Target, a virulence factor domain-containing protein from Pseudomonadota (possibly a single domain of it): MARVQILRWQEIPSMVEARDDSDTKKIQLSDRFQALIDEAAMRRELAGTDAYLEEWNKSPAEEREGSAVDVVKEVAEQIEAQFVEIRDQALK

Starting binder, a nanobody: EVQLVESGGGLVQPGGSLRLSCAASGFTVSKYSMGWFRQAPGQEREFVALIFAPFDDTDYSDSARGRFTISRDNAKNTVYLQMNSLKPEDTGVYFCAASRKGYRTRAKYYDYWGQGTQVTVSS

Here is the predicted structure of the unmutated complex.
């Protein structure tokens, strides 16, 4: 079993972290997610402000079957596959 | 005006230790992601370590993990890199960097850079 958390800016994911008894593994999502955060921050009038930094958060932890290394990769791939939906919702 | 000034580099034997300092002015280190990068001659800057401000989360390159420790002293507005068990492949110029883009290990996301401090690991 591994525990998974997602580092987000507001609702937009940035990095996936998975922990098991032995290890912690982290995957940064592709550059397009940071570009999306930049766009959303600009539209929401937070870009370049201290308030922008206050919007970083971690999702509630979730348990998944598998090792940290396998789970972190699987979750990151799932989020990458959802990019268009995530972008469309963030920029609505 | 933002400035980052590294210090603490030098010549050290393999297995030795160095502590690098990065003094910041013009901004508050506790509000930024702070990172250390290194560059060997003819190479691109390589991620070494970061400390992510909102949570004090740290991350390391595979080569640094277990040997290097990044830390922050908010009262001195300074970030440190403790480097232990140094190896010849750690030789390079070490740069302190700051990012407003959050938790990123790629150099292109860092907005402010110091001038670097030389670390040489040689017998």
């Amino acid at each position: 079993m591994a525990r998974v958390q997602i580092l987000r800016w507001q609702e937009i994911p940035s990095m996936v972290e998975a922990r098991d008894d032995s290890d912690t593994k982290k995957i940064q999502l592709s550059d397009r997610f940071q570009a999306l955060i930049d766009e959303a921050a600009m539209r929401r009038e937070l870009a370049g402000t201290d308030a922008y930094l206050e919007e970083w958060n971690k999702s509630p932890a979730e348990e998944r079957e598998g090792s940290a290394v396998d789970v972190v990769k699987e979750v990151a791939e799932q989020i990458e596959a959802q990019f268009v939906e995530i972008r469309d919702q963030a920029l609505k | 005006e933002v400035q980052l000034v590294e210090s603490g580099g030098g010549l050290v034997q393999p297995g030795g230790s160095l502590r690098l300092s990065c003094a910041a002015s013009g901004f508050t280190v506790s509000k930024y992601s702070m990172g250390w990068f290194r560059q060997a001659p003819g190479q691109e800057r390589e991620f070494v370590a970061l400390i992510f401000a909102p949570f004090d989360d740290t991350d390391y390159s595979d080569s640094a993990r277990g040997r290097f420790t990044i830390s922050r002293d908010n009262a001195k507005n300074t970030v440190y890199l403790q480097m232990n068990s140094l190896k010849p492949e750690d030789t390079g110029v070490y740069f302190c960097a700051a990012s407003r883009k959050g938790y990123r290990t790629r150099a292109k996301y860092y907005d402010y850079w110091g001038q670097g401090t030389q670390v040489t690991v040689s017998s």

The site spans target strands carrying L7, M15, K26, Q28 and W56 to K58, and helices carrying D31, Q34, D38, D50, Y52 and L53. The binder's CDR2 lies against the strands, CDR3 reaches both strands and helices, and CDR1 meets target D50. Numbering is sequential along each chain and follows no antibody scheme. All structures and outcomes here are computed predictions; none comes from an experiment.

## Candidate 1

What happens when R104V puts a small branched side chain into CDR3?

The mutation is predicted to be harmless, and the starting design remains the current lead. R104 rests against target Q34 and hydrogen-bonds to the backbone of target L29; valine keeps only the Q34 contact. Nearby, binder R106 settles against target D31, while binder Y103 loses its hydrogen bond to target K26. Arginine seems dispensable at 104.

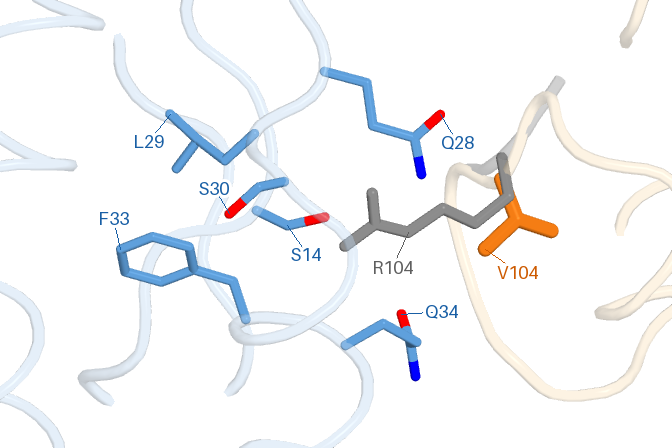
R104V near target Q28, L29 and Q34, with the old side chain gray, the new one orange and target residues blue. In every panel, a dashed line is a polar contact in that particular model; only those that persist from model to model count as bonds in the text.

## Candidate 2

How does F55S/Y103L/R106K, spread over CDR2 and CDR3, compare?

It comes out behind in the prediction and is dropped. In the lead, F55 covers target L7, W56, N57 and K58, Y103 touches target L7, M15 and K26, and R106 forms a salt bridge with target D31. The mutant cannot be placed reliably, so its contacts are unknown. Removing two aromatic rings may be costly, but no single mutation can be blamed.

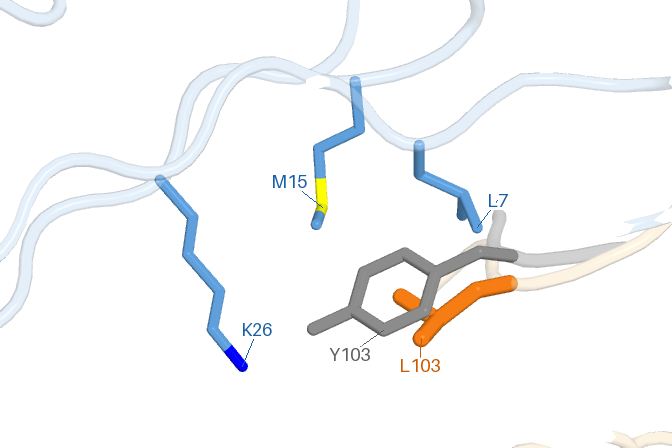
Y103L beside target L7, M15 and K26.

## Candidate 3

What follows from T58A/R104Y, in CDR2 and CDR3 respectively?

Predicted binding is essentially unchanged, so the lead stays. T58 has a backbone hydrogen bond to target K26, which alanine only grazes. Y104 gives up the bond to target L29, but lies against target Q28 and Q34 and hydrogen-bonds to the latter. Binder R100 also gains a salt bridge with target D50. Gains and losses may cancel.

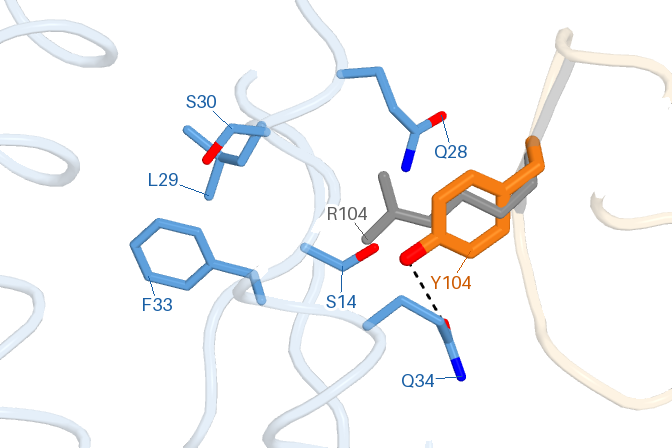
R104Y among target Q28, L29 and Q34.

## Candidate 4

How does CDR3 take two phenylalanines, R100F/Y103F?

The pair is level with the lead by the score and is not kept. R100 only brushes target G48, Y52 and L53, whereas F100 makes a backbone hydrogen bond to Y52. Lacking a hydroxyl, F103 loses the hydrogen bond to target K26, yet its ring sits against target L7, M15, K26 and Q28. The hydroxyl therefore looks optional.

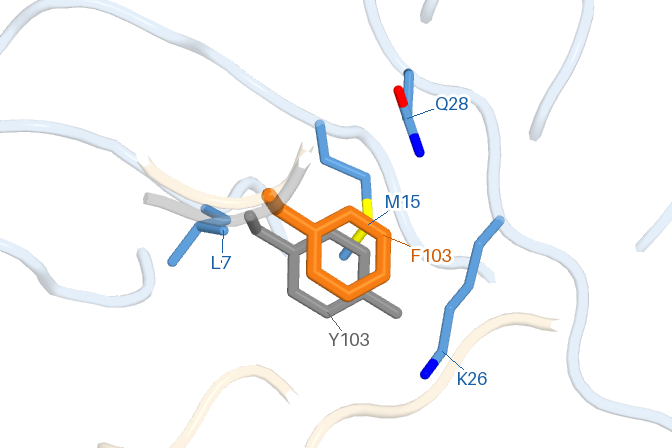
Y103F with target L7, M15, K26 and Q28.

## Candidate 5

What is the effect of D57Y/G102V, which adds bulk to CDR2 and CDR3?

It is expected to reduce affinity, and the lead stands. D57 sits near the like charge of target E17 but pairs with target K58. Tyrosine exchanges both for contact with target M15 and a hydrogen bond to target K26. V102 presses on target W56, which glycine hardly reaches, while binder K101 and Y103 lose hydrogen bonds. The missing salt bridge or a crowded CDR3 could be responsible.

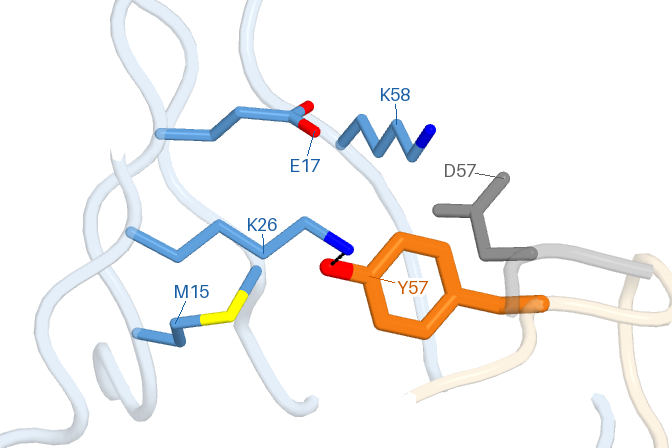
D57Y amid target M15, E17, K26 and K58.

## Candidate 6

What does a neutral amide do in CDR3, as R104Q?

This mutation is predicted to boost binding, and the candidate becomes the current lead. Glutamine hydrogen-bonds to target Q28 and Q34, and binder R106 takes over the bond to the backbone of target L29. Binder K101 and Y103 lose hydrogen bonds to target Q34 and K26. An amide can both donate and accept bonds with the target's glutamines, though the way R106 settles may matter as much.

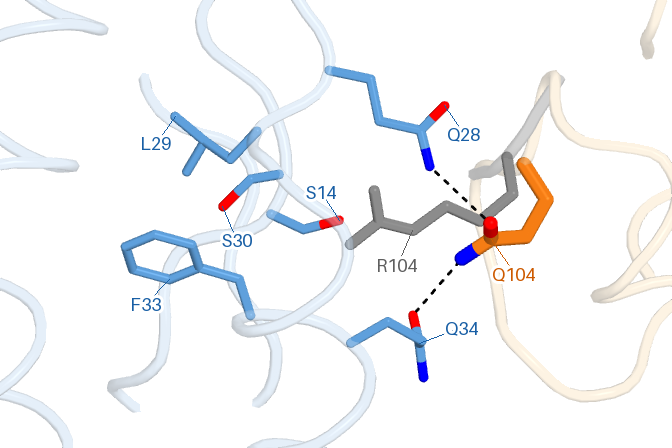
R104Q next to target Q28, L29 and Q34.

## Candidate 7

How does F52I/F55Y/K108E fare, altering two CDR2 rings and reversing a CDR3 charge?

It is predicted to be harmless, and the R104Q lead is retained. I52 loses target W56 and scarcely reaches target L7. Y55 leaves both but hydrogen-bonds to the backbone of target K58. E108 turns a salt bridge with target D31 into a meeting of like charges. New contacts from binder Y32 and R100 to target L53, G48 and T49 may compensate, but the contacts do not fully explain the tie.

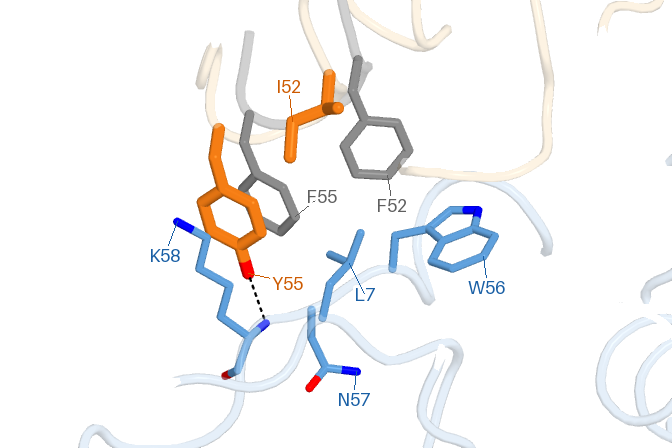
F55Y and F52I against target L7, W56, N57 and K58.

## Candidate 8

What do two alanines, D57A/Y109A, do to the prediction?

They are predicted to be very harmful and are discarded. In CDR2, the salt bridge from D57 to target K58 disappears. In CDR3, Y109 lies against target D31 and Q34 and hydrogen-bonds to D31, whereas alanine makes no lasting contact. One or both original side chains probably anchor the interface, although this candidate cannot separate them.

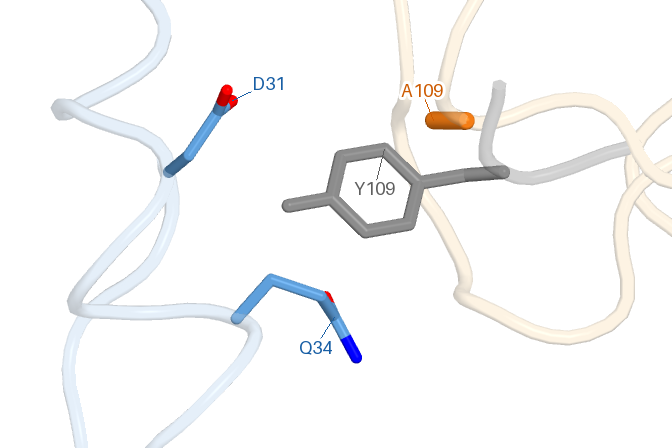
Y109A opposite target D31 and Q34.

## Candidate 9

What comes of F55L alone in CDR2?

Expected affinity holds steady, and the lead keeps F55. Leucine stays against target N57 and K58 but lets go of target L7 and W56. The ring's extra reach appears unnecessary, perhaps because binder F52 also covers those two hydrophobic residues.

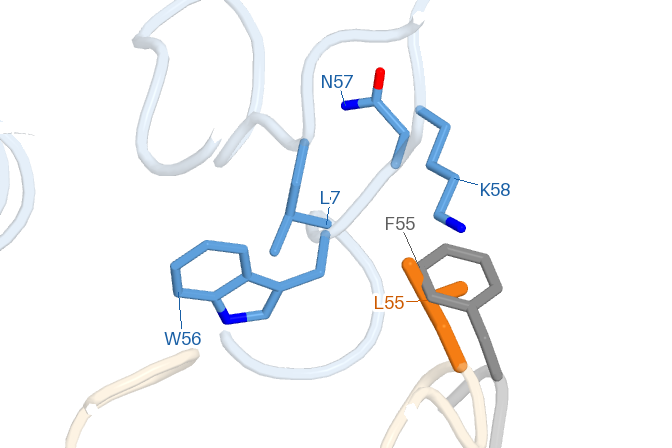
F55L alongside target L7, W56, N57 and K58.

## Candidate 10

Where does the CDR3 pair G102A/R106N place?

It is inferior by the score and is set aside. R106 lies along target Q28, bonds to the backbone of target L29 and pairs with target D31. The shorter, uncharged asparagine only skims Q28 and D31, while A102 gains contact with target W56. Losing arginine is a plausible cause, but both candidates that enlarge G102 fall behind, so that mutation may contribute.

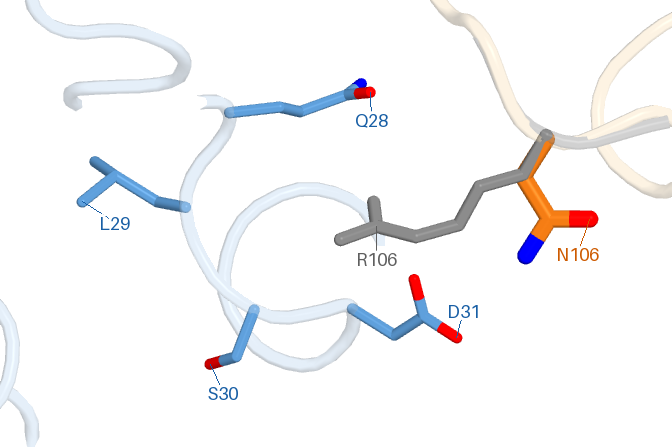
R106N near target Q28, L29, S30 and D31.

## Candidate 11

What results from V29F/R100F/K101R, in CDR1 and CDR3?

The combination is expected to enhance affinity, and all three mutations join R104Q in the current lead. Where R100 hardly meets the target, F100 nestles against target G48, Y52 and L53. R101 preserves lysine's salt bridge with target D38, and binder position 29 makes no stable contact before or after. Binder R106 loses its salt bridge with target D31.

A ring filling a largely nonpolar patch is an attractive explanation. However, R100F brings no gain alongside Y103F in candidate 4, so the credit stays with the set.

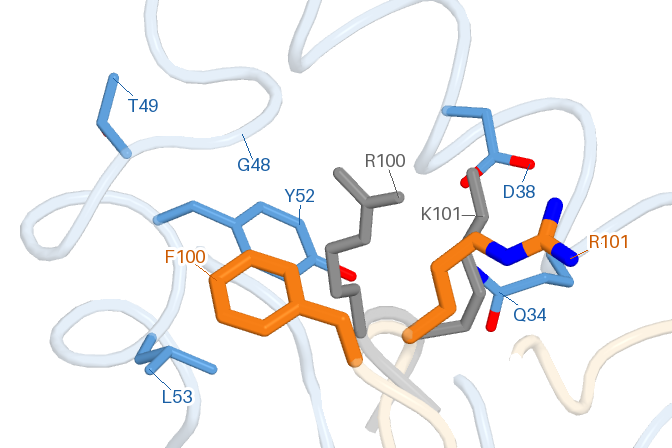
K101R and R100F with target D38, G48, Y52 and L53.

## Candidate 12

How does D59Y in CDR2 affect the design?

It is predicted to diminish binding, so D59 stays. Aspartate only grazes target K26, while tyrosine rests against it. The added contact does not explain the result; possibly the acid offers that lysine a longer-range attraction that a neutral ring cannot.

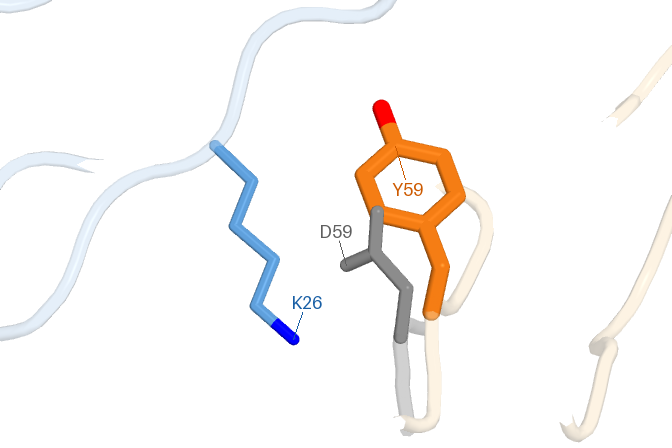
D59Y beside target K26.

## Candidate 13

What happens when R101N removes a CDR3 charge?

The prediction is a tie, and the lead keeps R101. Arginine's salt bridge with target D38 is lost, and asparagine makes only glancing contact with target Q34, D38 and Y52. This bridge seems to contribute little, as often happens when water competes for the charges.

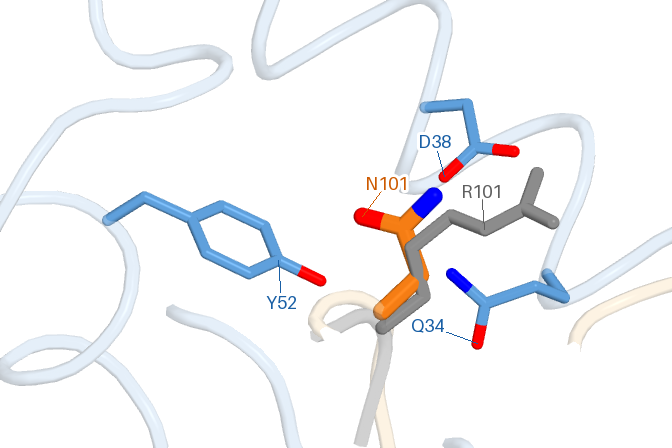
R101N facing target Q34, D38 and Y52.

## Candidate 14

How does P54A/Y103L, in CDR2 and CDR3, turn out?

It comes out far behind in the prediction and is not kept. P54 rests on target W56, whereas A54 meets target L53. L103 retains tyrosine's contacts with target L7, M15 and Q28. Around them, binder F100 loses target L53, and binder Q104 and T105 each lose a hydrogen bond to target Q28. The rigid proline or the aromatic ring may hold neighbouring residues in place. Both candidates with Y103L fall behind, though neither isolates it.

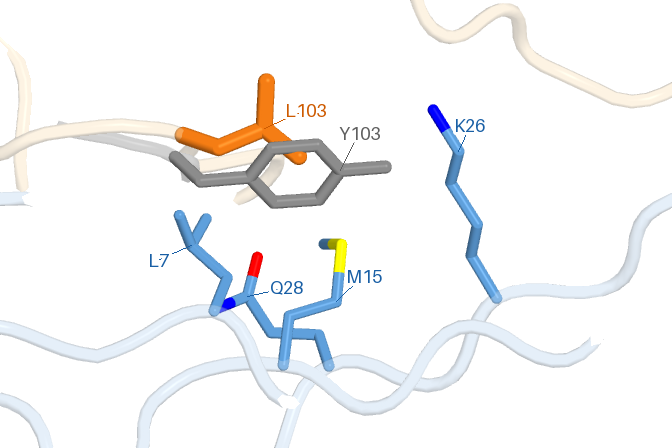
Y103L among target L7, M15, K26 and Q28.

## Candidate 15

What does F55L/S99T do to the current lead?

The pair is predicted to be harmless, but is not carried forward. In CDR2, L55 keeps only target K58 from phenylalanine's broad footprint. In CDR3, neither serine nor threonine at 99 touches the target consistently. Position 55 again tolerates leucine.

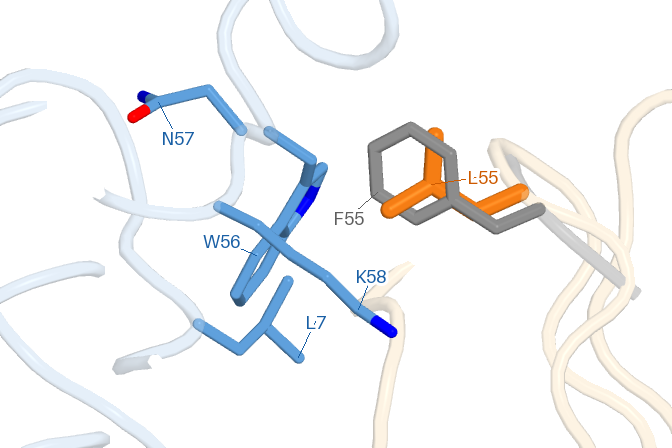
F55L near target L7, W56, N57 and K58.

## Candidate 16

What is the outcome of S99T/Q104G, both in CDR3?

The pair is predicted to be helpful and gives a new lead. Glycine surrenders glutamine's hydrogen bonds to target Q28 and Q34, and T99 has no steady contact. Meanwhile binder Y103 closes onto target Q28, and binder R106 shifts its Q28 bond to that residue's backbone and regains its salt bridge with target D31. Glycine's flexibility may let these neighbours seat better, although a contribution from T99 cannot be excluded.

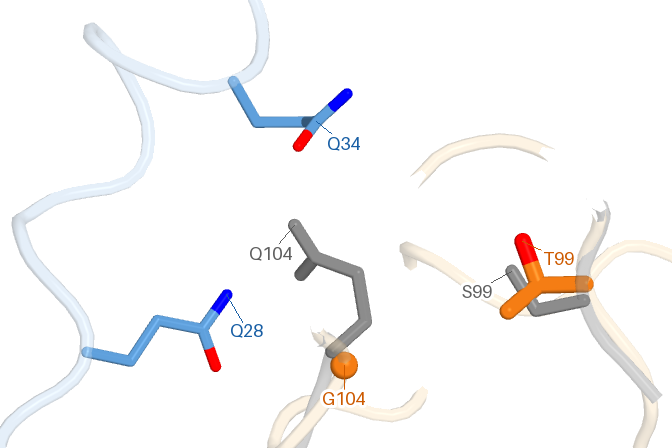
Q104G and S99T with target Q28 and Q34.

## What this target wants

The best design overall carries V29F/S99T/R100F/K101R/R104G and is far ahead of the start in the prediction: EVQLVESGGGLVQPGGSLRLSCAASGFTFSKYSMGWFRQAPGQEREFVALIFAPFDDTDYSDSARGRFTISRDNAKNTVYLQMNSLKPEDTGVYFCAATFRGYGTRAKYYDYWGQGTQVTVSS

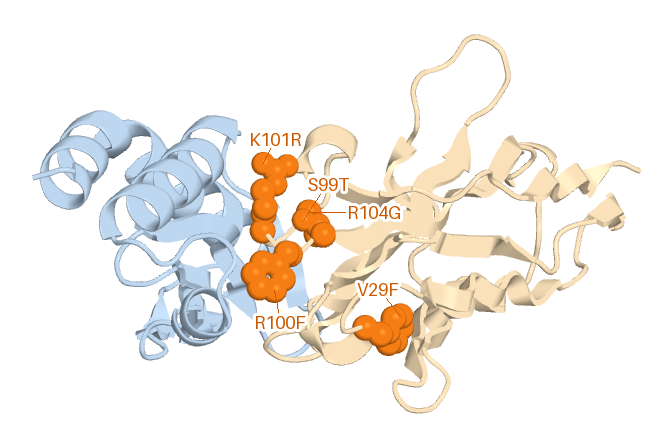
The final complex, with the target pale blue, the binder pale orange and side chains that differ from the start as orange spheres.

The predictions favor a CDR3 that grips target Q28 through Q34. In the best design, binder T105 hydrogen-bonds to target Q28, R106 links the target backbone with D31, and Y109 lies across target D31 and Q34. They also favor an aromatic ring at binder 103, over target L7 and M15, and glycine or glutamine at 104. Binder F100 covers target G48, T49, Y52 and L53, though its predicted benefit appears only in combination.

In CDR2, the favored residues are P54 against target W56 and acids at 57 and 59, near target K58 and K26. Binder positions 52, 55, 101 and 108 look more forgiving.

The predictions argue against tyrosine at binder 59. With less certainty, because the mutations come in groups, they also discourage enlarging G102, placing leucine at 103, or replacing P54, D57, R106 or Y109. An added contact does not guarantee better predicted binding, so each mutation should also be judged by what happens to its neighbours.